Engineer: The target is an Rrf2 family transcriptional regulator from unclassified Candidatus Cloacimonadota.

Target sequence: MAINTRTEYALRALLEILNSDGEAVSAAEICRRQMLPKKYIEHLLAGLKAAALVSSTAGARGGYILARTPDQIRLHDIMQAVDDTSWELGCNGKDDKYCLGADCGLHGIWNEIAEKLHNTLQEYTLAYIFEQNKTRETT

Starting binder: GDDDSDDSRRYRRRVLRRALRRYQRYAAELLRKARQEAKNPKGKDLARYYTKAYPNVRRYIRDIRRALAELSQ

Structure prediction before any mutation:
């Protein structure tokens, strides 16, 4: 199992915004510092903005800042914002014509596993990730 | 038309007021976190972020207030 590229690149973009200490960072500057494809990063930043994880500023000094403190941005929030559904686990339930409905013993198991994954993704904040990425020099 | 309809100005004003409230809440949270980190630091990089980000976000708040004032004139 590999980390979804959308989530990895979104995390790298958010870390660059964090490293700018609340000064707006352009998509171009993020791409330059992280060596990432500009068109792709602009798409991811639009998703992060729509999810209220970043805010944009207008004008010549325009760019992105965080919209929440890093401890309020969870890995799950980032994954949702960039349409990373690799963590979602569940069954179709009674909508599948071959579903046993209430007699299905597997529905509870899928829900239990999905909840554990969800809770795990809630435990990792951008703040935690930022401090664990301590080998990144601020200079 | 020309651009500067009453509906357009009202929409821009609404957007700016929502942004202003969001940035004000964010600035308040940054200040609380900066004080929290001063008492019980969890890491130097977070403490630096909270301390430096607060005045930078306040600058954007001032910019939004200026834009709102211009829409009122």
């Amino acid at each position: 199992m590999a980390i979804n590229t959308r989530t990895e690149y979104a995390l790298r973009a958010l870390l660059e915004i964090l490293n700018s200490d609340g000064e707006a960072v352009s998509a171009a500057e993020i791409c330059r510092r992280q060596m990432l494809p500009k068109k792709y990063i602009e798409h991811l930043l639009a998703g992060l903005k729509a999810a209220a994880l970043v805010s944009s500023t207008a004008g010549a000094r325009g760019g992105y800042i965080l919209a929440r403190t890093p401890d309020q941005i969870r890995l799950h929030d980032i994954m949702q914002a960039v349409d990373d559904t690799s963590w979602e686990l569940g069954c179709n339930g009674k909508d599948d014509k071959y579903c046993l409905g209430a007699d299905c013993g597997l529905h509870g198991i899928w829900n239990e596993i999905a909840e554990k994954l969800h809770n795990t993704l809630q435990e990792y904040t951008l703040a935690y990730i930022f401090e664990q990425n301590k080998t990144r020099e601020t200079t | 038309g020309d651009d500067d309809s009453d509906d357009s100005r009202r929409y821009r004003r609404r957007v700016l007021r929502r942004a202003l409230r969001r940035y004000q809440r964010y600035a308040a949270e940054l200040l609380r976190k900066a004080r929290q980190e001063a008492k019980n630091p969890k890491g130097k990089d977070l403490a630096r972020y909270y301390t430096k980000a607060y005045p930078n976000v306040r600058r954007y708040i001032r910019d939004i207030r200026r834009a709102l004032a211009e829409l009122s004139q």

Analyst: Every structure and binding outcome here is computed, and none is measured.

Engineer: If the binder carries K52E, does predicted binding get stronger?

Analyst: No, it is predicted to weaken. Binder K52 lies against target D21, and with glutamate no reliable complex emerges. An acid beside that aspartate probably repels it. The starting design remains the parent.

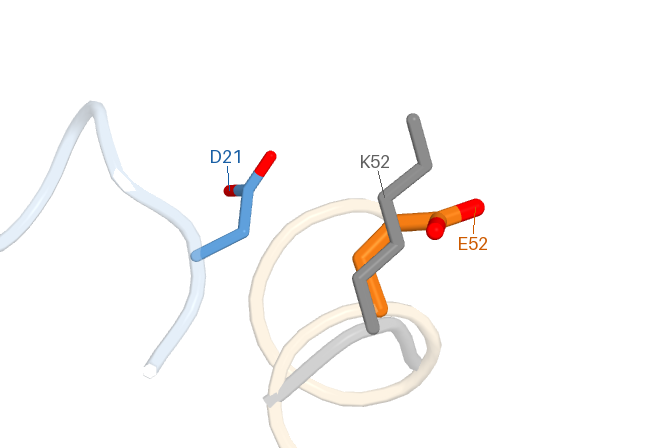
K52E near target D21, with the old side chain gray, the new one orange and target residues blue. Here and below, any dashes link polar atoms that lie close in one sampled model; only those that persist from model to model count as bonds in the text.

Engineer: What is the predicted consequence of Y50F?

Analyst: Sharply reduced binding. Binder Y50 rests on target T69 and P70, and the variant has no dependable placement. Only a hydroxyl is removed, so it seems to matter, though the parent's contacts don't show why.

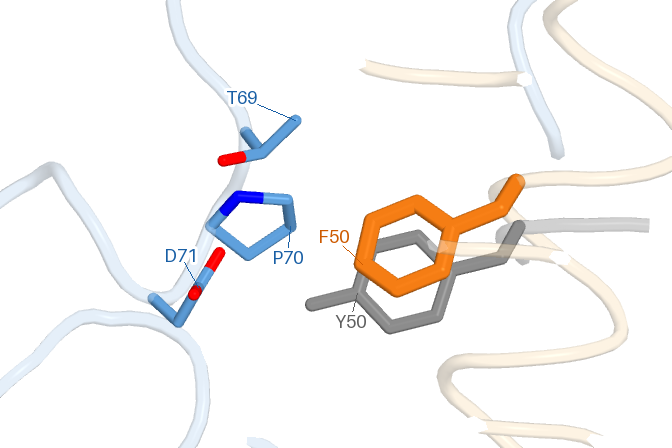
Y50F with target T69, P70 and D71.

Engineer: Would Y60I hurt the modelled grip?

Analyst: Yes, it is predicted to weaken. Binder Y60 hydrogen-bonds to the backbone of target A24 and touches T57 and I65. Isoleucine, shorter and nonpolar, keeps only T57. Binder Y23 gains a hydrogen bond to target S55, but binder N56 loses its packing and binder D63 its salt bridge to target R61.

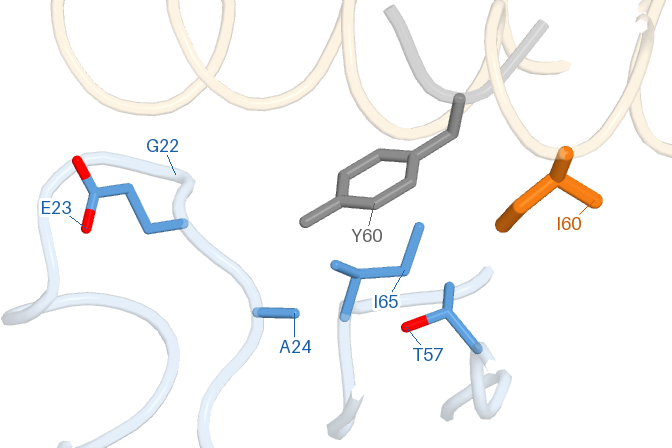
Y60I with target A24, T57 and I65.

Engineer: Does A53R strengthen predicted binding?

Analyst: No, it weakens greatly, and the modelled placement becomes uncertain. Binder A53 shares a backbone-to-backbone hydrogen bond with target D21. So close an approach may leave little room for arginine, however suitable its charge.

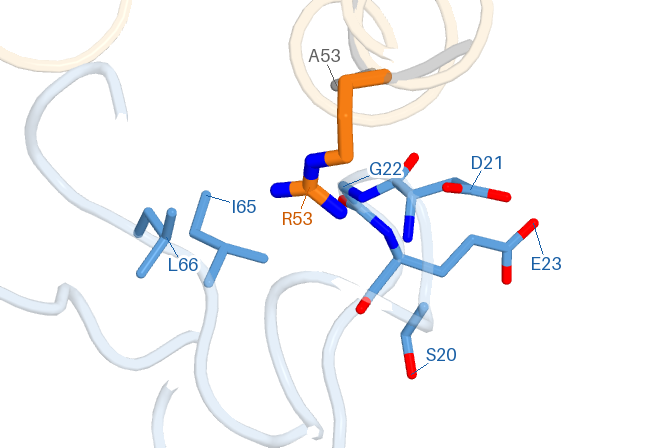
A53R laid onto the parent's pose, near target D21 and G22.

Engineer: What is the expected effect of Y23T+N56V+R59N+Y60S?

Analyst: Much weaker predicted binding, with no reliable pose. In the parent, binder Y23, N56 and Y60 hydrogen-bond to the target backbone at S56, D21 and A24 respectively, while binder R59 only grazes target E23. Smaller or nonpolar replacements probably cannot keep those bonds, but no single swap can be blamed.

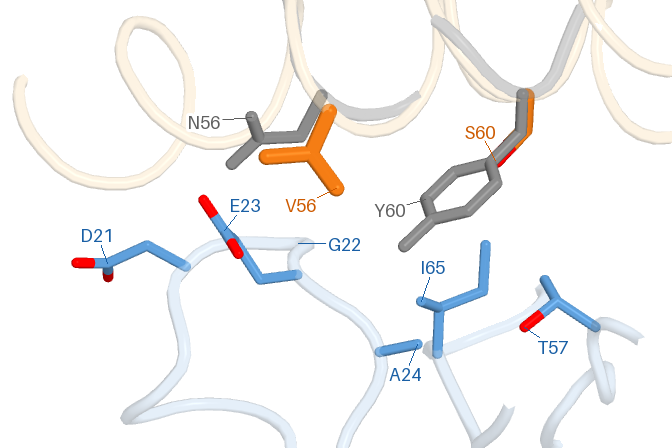
N56V and Y60S laid onto the parent's pose, near target D21, A24 and T57.

Engineer: Would Y26L loosen the predicted hold?

Analyst: No, it is predicted to improve it. On the binder's first helix, Y26 covers target L66 through T69 and hydrogen-bonds to the R68 backbone. Leucine touches only A67 and R68. The contacts don't explain the gain, though a smaller side chain may sit more easily against this loop. This variant becomes the parent.

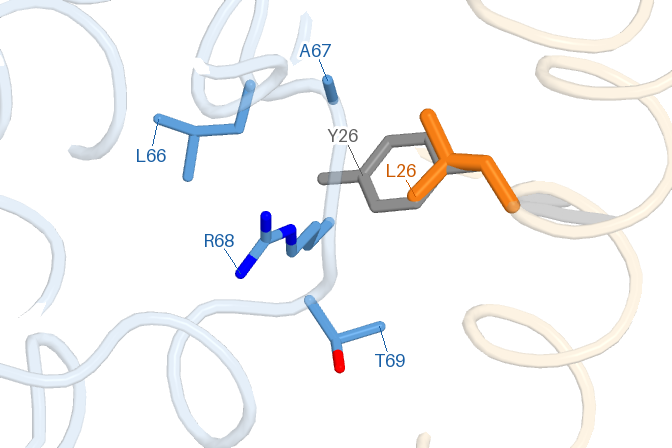
Y26L with target L66, A67, R68 and T69.

Engineer: With Y49W, is binding expected to get stronger?

Analyst: No, it is expected to fall steeply. Binder Y49 nestles among target L18, D21 and P70, and the tryptophan variant finds no convincing pose. The larger ring may not fit there.

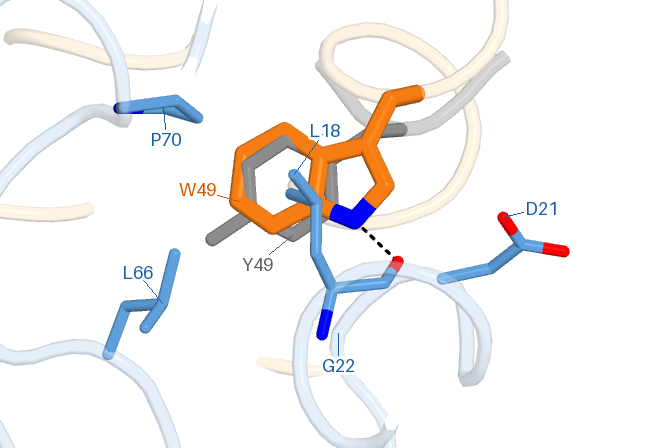
Y49W with target L18, D21, L66 and P70.

Engineer: How does D45F affect predicted binding?

Analyst: It enhances it. On the binder's second helix, D45 touches target F130 and K134. Phenylalanine keeps those, extends to E131 and T138, and hydrogen-bonds to E131 through its backbone. The ring plausibly covers this target helix better, while removing a negative charge near E131. The swap carries forward.

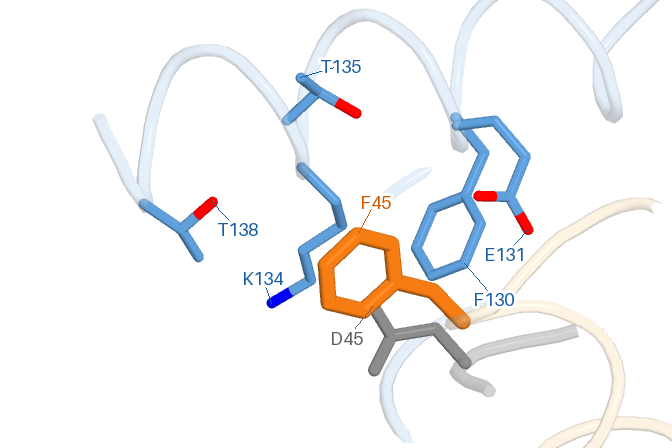
D45F with target F130, E131, K134 and T138.

Engineer: Would R18A hurt the grip in the model?

Analyst: No, predicted binding holds about steady. Neither arginine nor alanine at binder position 18 makes lasting contact with the target. The parent keeps R18.

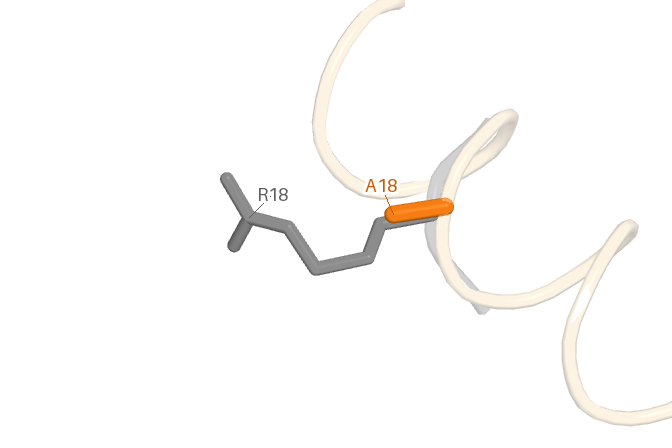
R18A, with no target residue close enough to draw.

Engineer: If the binder carries A19K, does modelled binding strengthen?

Analyst: Yes, it is predicted to strengthen. Binder A19 has no stable contact, whereas lysine reaches the backbone of target S56 with a hydrogen bond. Binder Y23 also gains one to target S55. Both likely help secure this strand, and K19 joins the parent.

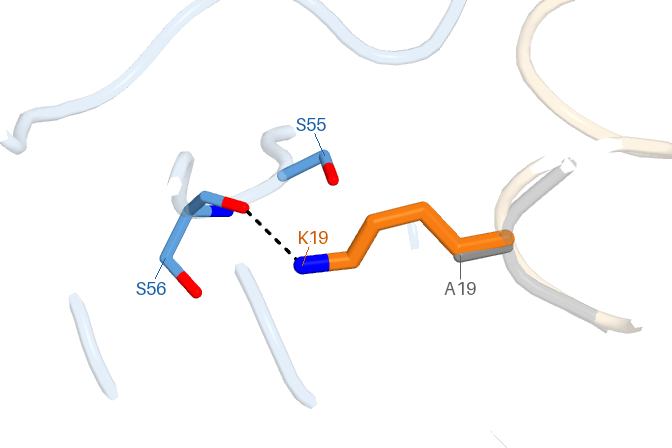
A19K with target S55 and S56.

Engineer: What do the predictions say of K44H+F45N+K52R+A53H?

Analyst: Greatly reduced binding is predicted. Binder H44 loses the backbone hydrogen bond to target E131, and N45 bonds to E131 but gives up packing there and on T138. Binder R52 gains a salt bridge to target D21, while H53 trades the D21 backbone bond for contact with G22, as does binder N56. The new polar contacts apparently fail to compensate, though individual effects can't be separated.

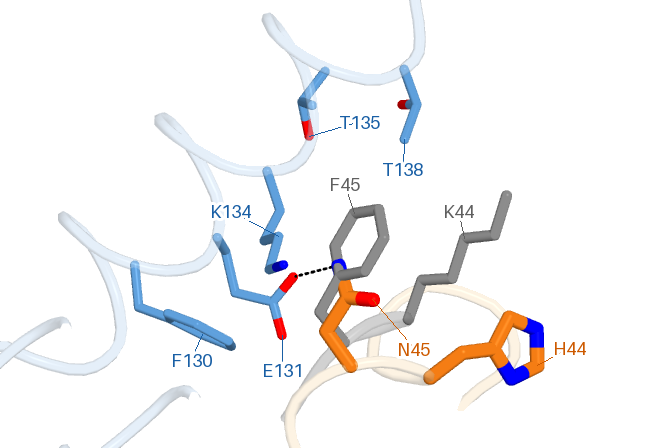
F45N and K44H with target F130, E131, K134 and T138.

Engineer: Would S8G+Y11A+R22H+A67M weaken the predicted grip?

Analyst: No, it is predicted to improve. None of the original residues has a lasting target contact, nor do G8 and A11. Binder H22 now rests on target A67 and hydrogen-bonds to its backbone, and binder M67 reaches target A58 and G59. These contacts may explain the gain, but no swap is tested alone. All four enter the parent.

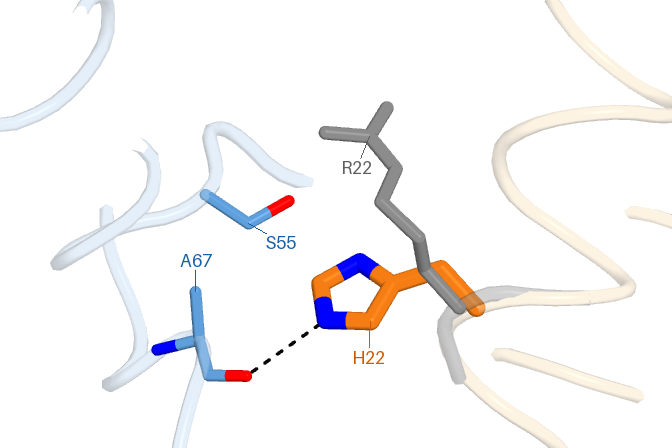
R22H with target S55 and A67.

Engineer: Does K33S make predicted binding stronger?

Analyst: No, far weaker. Binder K33 forms a salt bridge with target D71, while the short, neutral serine only brushes T69. Binder R59 gains a bridge to target E23, and binder Y23 loses its bond to target S55. The charge pair at D71 appears important.

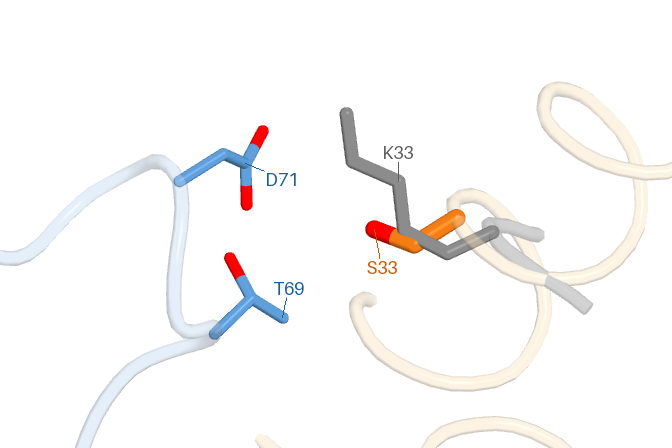
K33S with target T69 and D71.

Engineer: What is the modelled consequence of Y60F?

Analyst: Heavily reduced predicted binding. The binder's ring still contacts target T57 and I65, but without the hydroxyl it loses the A24 backbone bond, suggesting that packing alone is insufficient. Elsewhere, binder H22 replaces Y23 in bonding to target S55, and binder L46 loses packing against target L18 and E131.

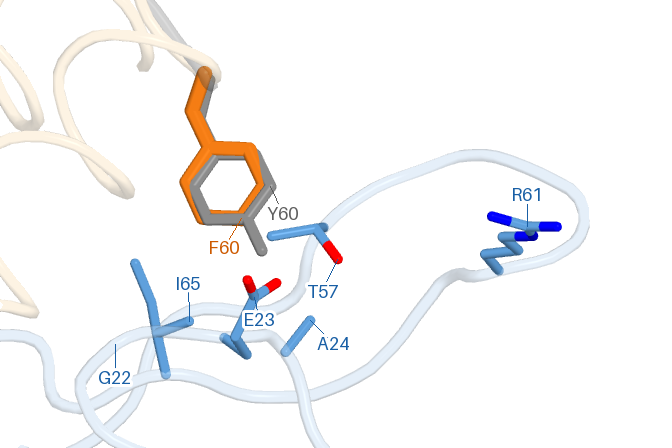
Y60F with target A24, T57 and I65.

Engineer: Is E29I expected to hurt the grip?

Analyst: Yes, predicted binding weakens. Both side chains at binder position 29 touch target T69, and binder Y50 even gains a hydrogen bond to target D71, so the contacts don't account for it. Glutamate may better suit the polar surroundings, having bonded to target Q72 in the starting design.

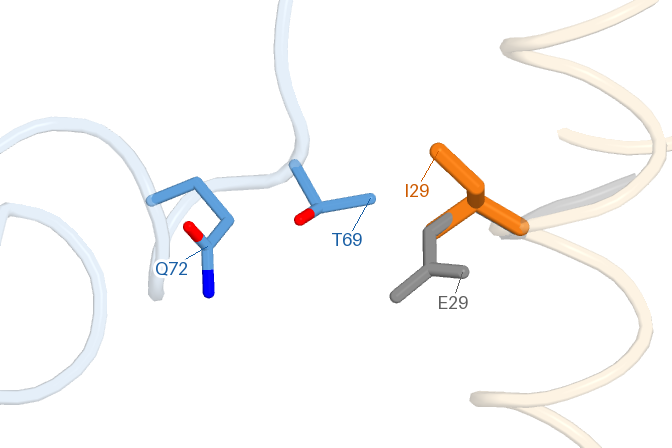
E29I with target T69 and Q72.

Engineer: With Y60N, does computed binding get stronger?

Analyst: No, it is predicted to drop sharply, with no trustworthy pose. Asparagine can hydrogen-bond, but is probably too short to reach target A24 or cover T57 and I65 as the binder's tyrosine does.

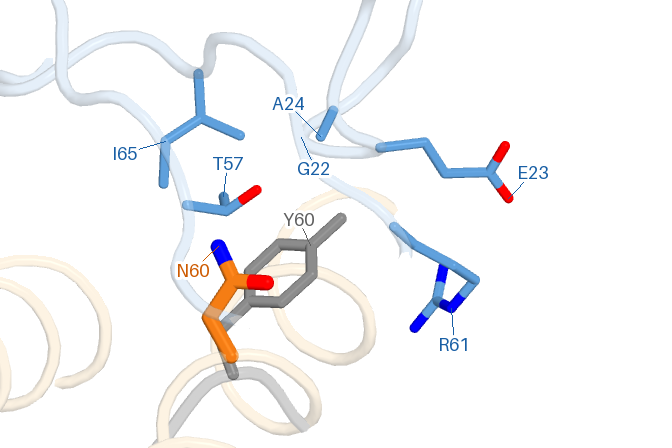
Y60N laid onto the parent's pose, near target A24, T57 and I65.

Engineer: What is predicted for L26N+E29Q+Y49H+D63E?

Analyst: Much reduced binding, and the modelled placement is unreliable. In the parent, binder L26 and E29 line target A67 through T69, and binder Y49 contacts target L18, D21, L66 and P70. Binder D63 has no steady partner by now. Making positions 26 and 49 more polar could spoil the packing, but the cause isn't isolated.

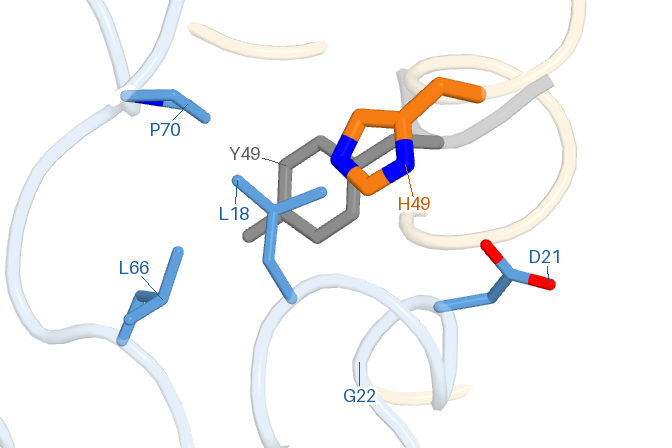
Y49H laid onto the parent's pose, near target L18, D21, L66 and P70.

Engineer: Would L16Q harm the predicted hold?

Analyst: Yes, it is expected to weaken. Binder L16 only skims target A58. Glutamine makes no lasting contact, and binder M67 loses A58 too. Leucine may support a small nonpolar cluster there.

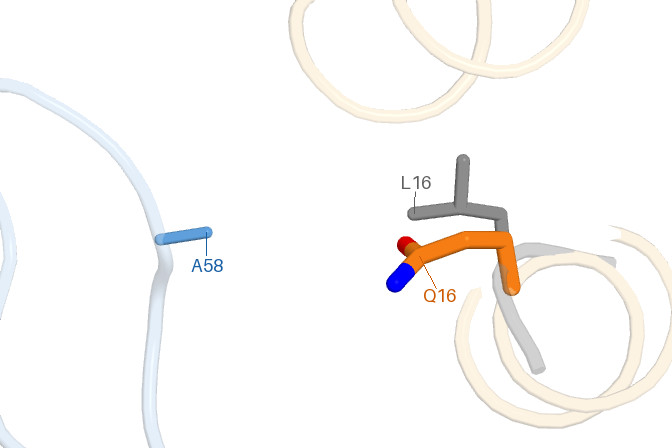
L16Q with target A58.

Engineer: If the binder carries L26Y, does predicted binding strengthen?

Analyst: No, it weakens greatly in the prediction. Tyrosine regains target L66, T69 and the R68 backbone bond, but leaves target A67, and binder L30 loses target T69. The bulkier ring may disturb its neighbours' fit. The parent keeps leucine.

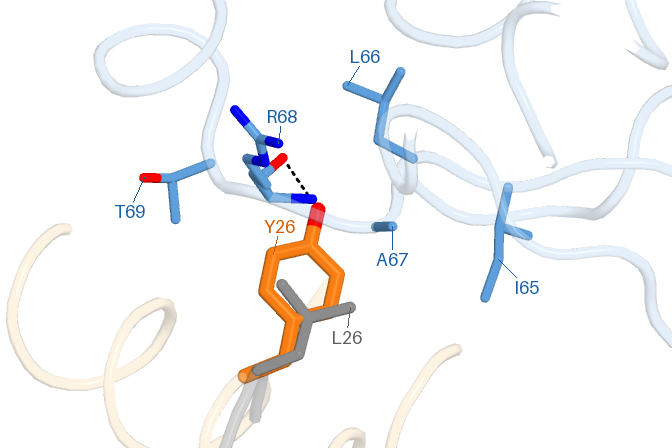
L26Y with target L66, A67, R68 and T69.

Engineer: Which design comes out best overall?

Analyst: The one carrying S8G+Y11A+A19K+R22H+Y26L+D45F+A67M. Its predicted binding is far better than the starting design's, and its interface is modelled with confidence.

Final binder: GDDDSDDGRRARRRVLRRKLRHYQRLAAELLRKARQEAKNPKGKFLARYYTKAYPNVRRYIRDIRRMLAELSQ

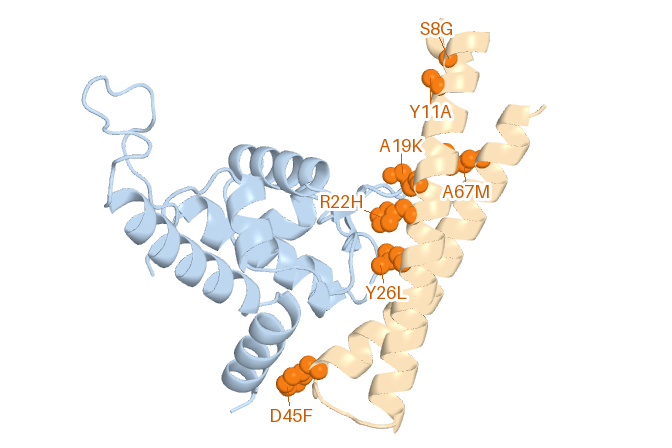
The final complex, with the target pale blue, the binder pale orange and side chains that differ from the start as orange spheres.

Engineer: What does this target want from a binder?

Analyst: On the binder's first helix, the predictions favor lysine at 33 for target D71, lysine at 19 for the S56 backbone, and leucine over tyrosine at 26. They also favor keeping L16 and E29. Binder Y23 covers target S55 and I65, and H22 and the second helix's M67 extend the interface, though none is tested alone.

On the second helix, they favor phenylalanine at 45 against target F130, beside binder L46, and tyrosines at 49, 50 and 60 for the surfaces around target L18, P70 and A24. Around target D21, the favored arrangement has positive R48 and K52, a small A53, and N56 bonding to the backbone.

The predictions argue against an acid at binder position 52, extra bulk at 26, 49 or 53, and removing the charge at 33 or the hydroxyl at 50 or 60.